# Substitutions in a nanobody against a PIN-family toxin

How do you cover a greasy patch of protein that has charged side chains along its rim? This site, on a PIN-family toxin from a toxin-antitoxin system of the Terrabacteria group, mixes helical leucines and a loop proline with arginine and glutamate. A binder has to bury the hydrocarbon without stranding the polar groups.

Target sequence: MRVLIDTNILISALLFPSSVPARALLRAVSEDELVLCDQNIAELREVLRRKAPARLPAAEALLAELSYELIPAVVNTQKTIRDEKDQPILNAAVLYEVDAVVTGDKDFLSLGLARPRCLTAAQYLRKEW

Starting nanobody: DVQLVESGGGLVQAGGSLRVSCAASGRTKSIYFLGWFRQAPGKEREFVAAILYLFGTTYYADSVKGRFTISRDSAKNTVYLQMNSLKPEDTAVYYCAALTNIDADDPDRPEDYDYWGQGTQVTVSS

Co-folded model of the target and the binder:
Amino acid sequence: MRVLIDTNILISALLFPSSVPARALLRAVSEDELVLCDQNIAELREVLRRKAPARLPAAEALLAELSYELIPAVVNTQKTIRDEKDQPILNAAVLYEVDAVVTGDKDFLSLGLARPRCLTAAQYLRKEW
Amino acid sequence: DVQLVESGGGLVQAGGSLRVSCAASGRTKSIYFLGWFRQAPGKEREFVAAILYLFGTTYYADSVKGRFTISRDSAKNTVYLQMNSLKPEDTAVYYCAALTNIDADDPDRPEDYDYWGQGTQVTVSS
């Protein structure tokens, strides 16, 4: 399965390595195929720069160690998600045939798509999806 | 599968230092904890130290805290155990082990580890 991990999951994993989000990231790396969108990586860096700049070196070390497929955010005119900032990430997930998006974002979780399936970290870990 | 190869064991005087290494290969992305255990003759295998492989968080048995340091070189897929202030009681075969079940709560239970190295002998003389 090709699994896209959202920015907030990456932040939570970095800050709390034994947490449910951290375990979801590890599962994507070890049992599935990790996908990251370039916009999610840029958002991770910006959030850390503003709120926890001491954590930036650890985040860069993590990104350098992860084995992942990088996909570009895809800008278009067709709106299918409420939060316009998330549309390019959703477009990329659809275009690059991502199987699942692991996220805490209600706008993603409410879409009801068959592919990508949008899951919380807990749902992804339960293998009931 | 994960394969683990220890190296760096040997004979050292009490109070001395030694570094043992564990080279990991195969499906190394599946490693949740990488741990060191040791076994002296006639004793059960005991926990020494572990590292949360991806994130680098470290765990130590009380008997080695402040003397031993576990670390990881991600470029080489190698975990090190730096052993300082060695005592005769540290004499054992040291085993590297990998725990791959992400549902495990504690890194200190040898029965939870899926893959084991062959071991390296550490002997501390008085």

All structures and outcomes here come from computation, not from binding measurements. Numbering runs sequentially along each chain rather than following an antibody scheme. Each trial is compared with the template, meaning the best design so far.

In the starting model, the binder's CDR2 residues Leu52, Leu54 and Phe55 cover a nonpolar patch that includes target Pro17, Leu62 and Leu66. CDR1 lies along target Leu26, Val29 and Ser30. The binder's Asp105 (CDR3) and Arg72 (framework) form salt bridges with target Arg23 and Glu65, respectively.

## Trial 1: Lys29→Gln + Ser30→Asn

Predicted affinity falls with this CDR1 pair. In the template, Lys29 rests against target Val29, while the binder's Ser30 only grazes the target's own Ser30. The variant cannot be placed confidently. Losing lysine's long hydrocarbon stem may matter, but the two substitutions cannot be separated.

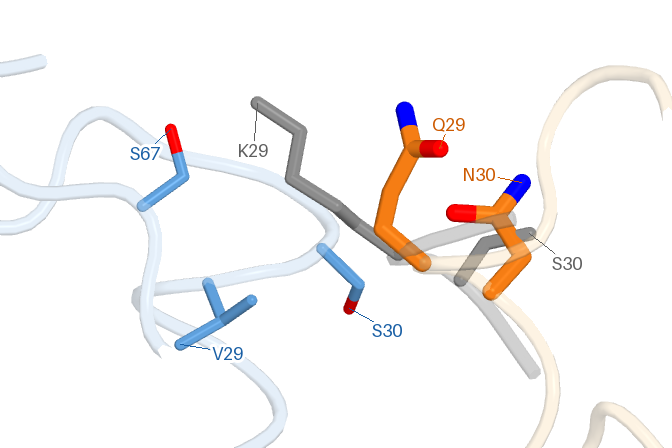
Lys29→Gln + Ser30→Asn near target Val29, Ser30 and Ser67, with old side chains gray, new ones orange and target residues blue. These views use one predicted model apiece and draw its polar contacts as dashes; some don't hold up in repeat predictions, and the text doesn't count them.

## Trial 2: Ala104→Asn

This CDR3 variant ranks worse. Ala104 only brushes target Arg23, and with asparagine there is no reliable model of the complex. So faint a contact does not explain the loss, though the loop may prefer a small residue here.

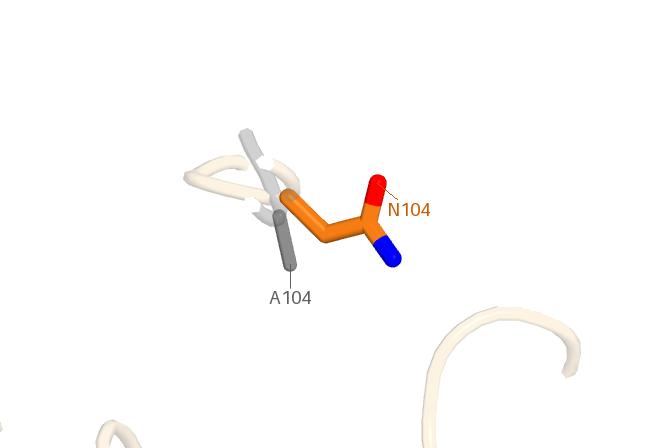
Ala104→Asn, with no target residue close enough to be drawn.

## Trial 3: Phe55→Trp + Asp103→Leu

Predicted binding is much stronger, and both substitutions enter the template. Phe55 sits among target Ala13, Pro17, Ala22, Leu25 and Leu62. Tryptophan keeps the packing on Pro17 and Ala22 and hydrogen-bonds to the backbone of Ala13, which its ring NH allows and phenylalanine's ring does not.

In CDR3, Asp103 hardly reaches target Arg23, whereas Leu103 and its neighbor Ala104 both hydrogen-bond to it through their backbones. Binder Leu54 loses touch with target Leu66. The new hydrogen bonds plausibly drive the gain, but neither substitution can take the credit alone.

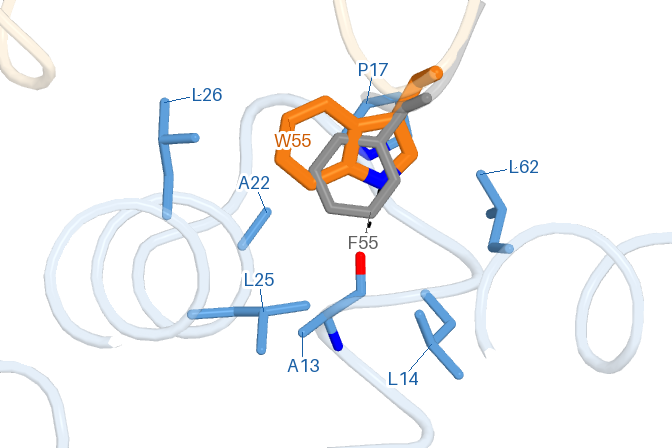
Phe55→Trp with surrounding target residues, including Ala13, Pro17, Ala22, Leu25 and Leu62.

## Trial 4: Leu54→Val

Shortening this CDR2 side chain lowers predicted affinity. Leucine packs against target Leu62, while valine only skims Leu62 and Leu26. With one carbon fewer, it probably lacks the reach to fill the space.

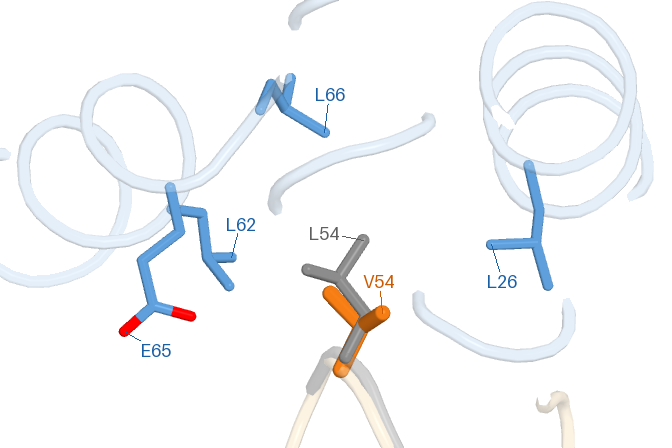
Leu54→Val near target Leu26, Leu62, Glu65 and Leu66.

## Trial 5: Tyr32→Asp

The variant ranks far worse. Tyr32, in CDR1, lies against target Leu26, and the aspartate variant has no dependable pose. A short carboxylate is presumably a poor cover for leucine, even with target Arg23 nearby.

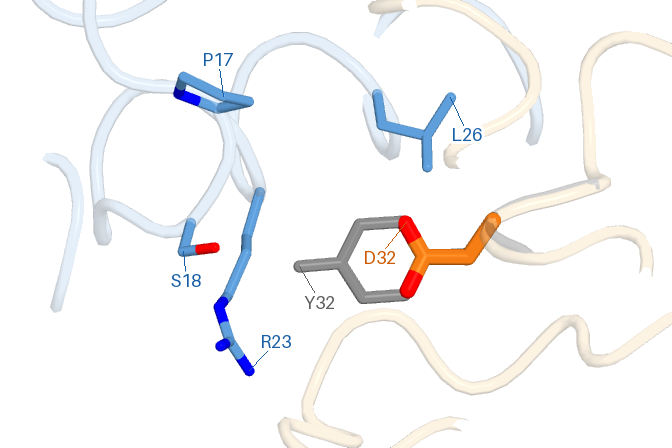
Tyr32→Asp laid onto the template's pose, near target Pro17, Ser18, Arg23 and Leu26.

## Trial 6: Ala104→Pro

Predicted binding is weaker. Ala104's backbone hydrogen bond to target Arg23 disappears, proline makes no lasting contact, and binder Ile102 comes off target Leu26 and Arg27. New contacts from binder Lys29, Tyr32 and Leu54 do not compensate. Proline restricts the backbone, so it may distort a loop that seems to favor alanine.

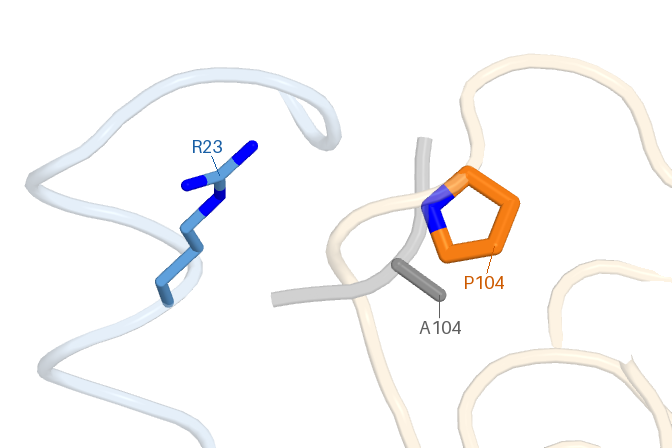
Ala104→Pro beside target Arg23.

## Trial 7: Leu54→Phe

Predicted affinity rises, and Phe54 is carried forward. Where leucine packs only on target Leu62, the ring spans Leu14, Leu62, Glu65 and Leu66. That broader nonpolar coverage apparently outweighs binder Leu52 slipping off target Pro17.

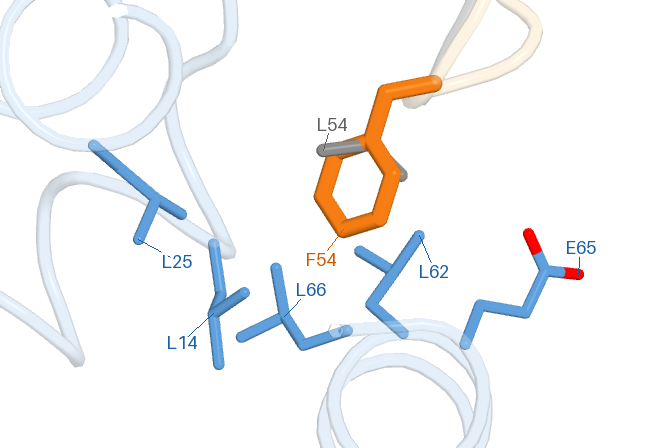
Leu54→Phe among target Leu14, Leu25, Leu62, Glu65 and Leu66.

## Trial 8: Phe54→Trp

The larger ring ranks worse. It gives up all four of phenylalanine's partners and lies on target Leu26 instead, although binder Trp55 picks up target Leu62. The series suggests a size optimum, with valine and leucine underfilling the space and tryptophan too bulky for it.

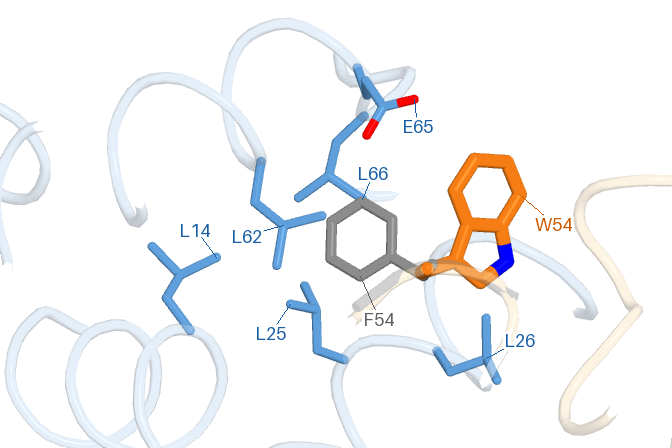
Phe54→Trp near target Leu14, Leu25, Leu26, Leu62, Glu65 and Leu66.

## Trial 9: Leu103→Met

Predicted affinity is higher with methionine, which joins the template. Both residues make the same backbone hydrogen bond to target Arg23, so the contacts leave the gain unexplained. An unbranched, flexible side chain may simply fit more easily.

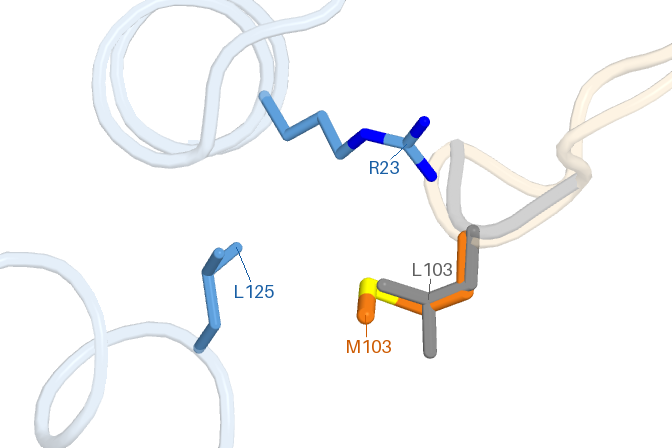
Leu103→Met near target Arg23 and Leu125.

## Trial 10: Tyr32→Asp

On the updated template, predicted affinity again falls sharply. Tyrosine's packing on target Leu26 once more gives way to an uncertain pose. The intervening changes at binder positions 54 and 103 do not make aspartate tolerable.

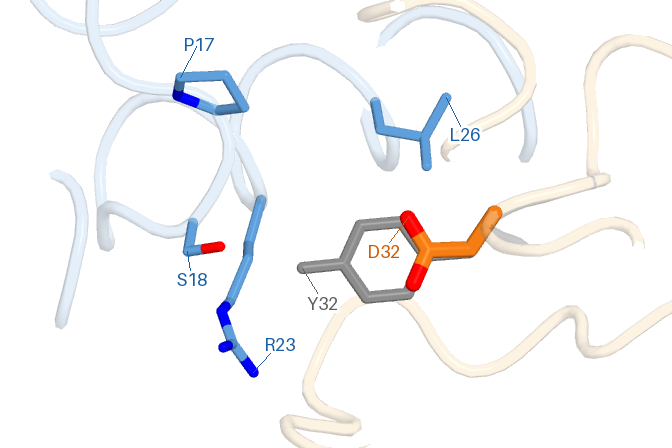
Tyr32→Asp overlaid on the current template's pose, with target Pro17, Ser18, Arg23 and Leu26.

## Trial 11: Tyr32→Arg

This variant ranks better and becomes the template. Arginine preserves tyrosine's packing on target Leu26 and adds a hydrogen bond to the backbone of Pro17, despite sitting near the like charge of target Arg23. Unlike aspartate, it has a long nonpolar stem ahead of its polar tip, which likely lets it do both jobs.

Elsewhere, binder Leu52 regains target Pro17, Trp55 hydrogen-bonds to the backbone of target Leu14, and Met103 packs on target Arg23. In exchange, Trp55 leaves target Leu26, Ile102 leaves target Arg27, and Ala104 loses its hydrogen bond.

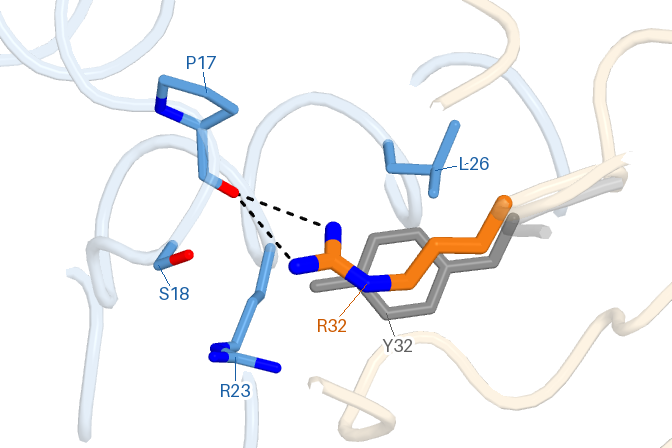
Tyr32→Arg near target Pro17, Ser18, Arg23 and Leu26.

## Trial 12: Arg32→Ile + Asp105→Trp

Together these make predicted binding much weaker. Ile32 still touches target Leu26 but cannot supply the hydrogen bond to Pro17. Trp105 packs on target Pro17, Ser18, Arg23 and Leu26, at the cost of aspartate's salt bridge. Binder Ile102 and Met103 also lose their backbone bonds to Arg23. Added packing seems a poor trade for this polar network, though each substitution's share is unknown.

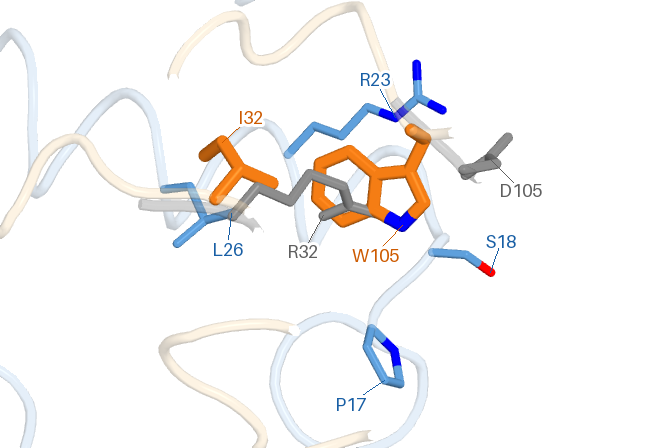
Arg32→Ile + Asp105→Trp around target Pro17, Ser18, Arg23 and Leu26.

## Trial 13: Lys29→Arg

Predicted affinity is lower, even though the charge is conserved. Both side chains pack on target Val29. The difference appears in CDR2, where Phe54 trades target Leu14, Leu62 and Leu66 for Leu26, and Trp55 gains Leu62. The bulkier tip may shift how the whole nanobody sits.

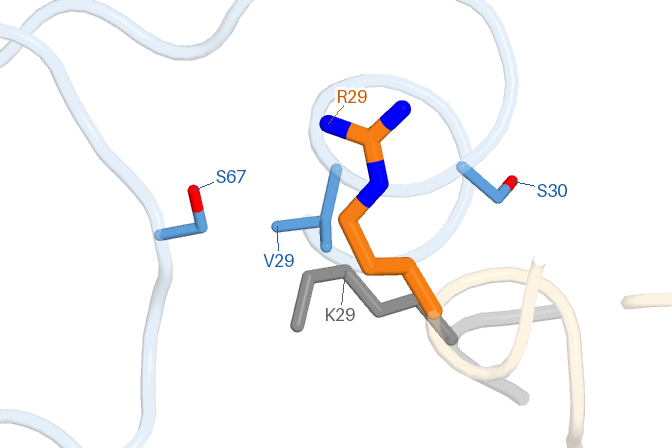
Lys29→Arg near target Val29, Ser30 and Ser67.

## Trial 14: Tyr53→Trp

Predicted affinity is about the same, so the template keeps tyrosine. Neither ring engages the target consistently, which probably explains why this CDR2 position tolerates the swap.

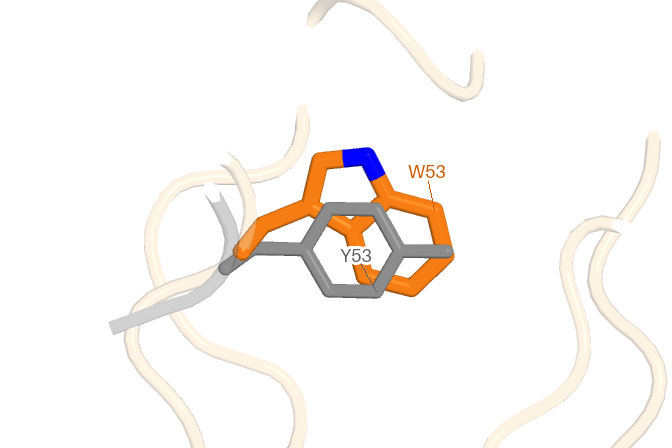
Tyr53→Trp, with no target residue near enough to be shown.

## Trial 15: Phe54→Tyr + Trp55→Arg

The pair ranks far worse. In the template, these two rings cover target Leu14, Pro17, Ala22, Leu62 and Leu66, and Trp55 bonds to the target backbone. The variant yields no trustworthy pose. Burying a hydroxyl and a charge in this patch is probably costly, but either substitution could be responsible.

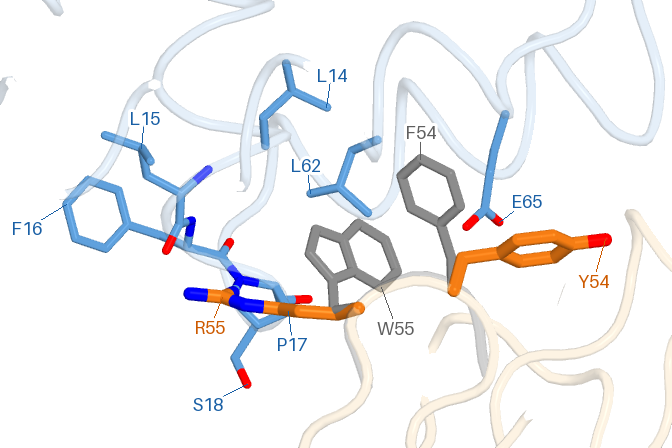
Phe54→Tyr + Trp55→Arg laid onto the template's pose, near target residues including Leu14, Pro17, Leu62 and Glu65.

## The resulting design

The best design is the one from trial 11, carrying Tyr32→Arg + Leu54→Phe + Phe55→Trp + Asp103→Met relative to the start. It ranks far better than the starting nanobody, and its interface is predicted with confidence.

Final sequence: DVQLVESGGGLVQAGGSLRVSCAASGRTKSIRFLGWFRQAPGKEREFVAAILYFWGTTYYADSVKGRFTISRDSAKNTVYLQMNSLKPEDTAVYYCAALTNIMADDPDRPEDYDYWGQGTQVTVSS

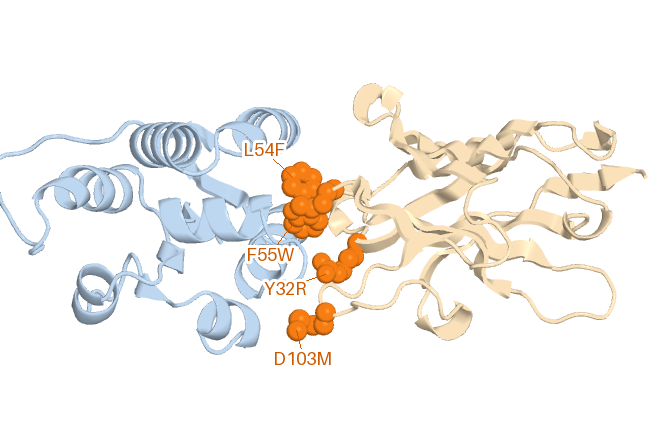
The final complex, with the target pale blue, the binder pale orange and side chains that differ from the start as orange spheres.

## What this target wants from a binder

The predictions favor two fitted aromatic rings in CDR2. Phe54 covers target Leu14, Leu62 and Leu66, while Trp55 packs on Pro17 and Ala22 and bonds to the backbone of Ala13 and Leu14. In CDR1, they favor long side chains with polar tips: Lys29 on target Val29, and Arg32 reaching across Leu26 to the Pro17 backbone.

In the best model, CDR3 holds target Arg23 through the backbones of Ile102 and Met103 and the carboxylate of Asp105. The binder's Arg27, Leu52 and Arg72 also contact the target, but no trial tests them.

The predictions disfavor aspartate at binder position 32, smaller or larger replacements for Phe54, arginine at 29, and asparagine or proline at 104. They also argue against making both CDR2 rings more polar, or replacing Arg32 and Asp105 together with nonpolar residues.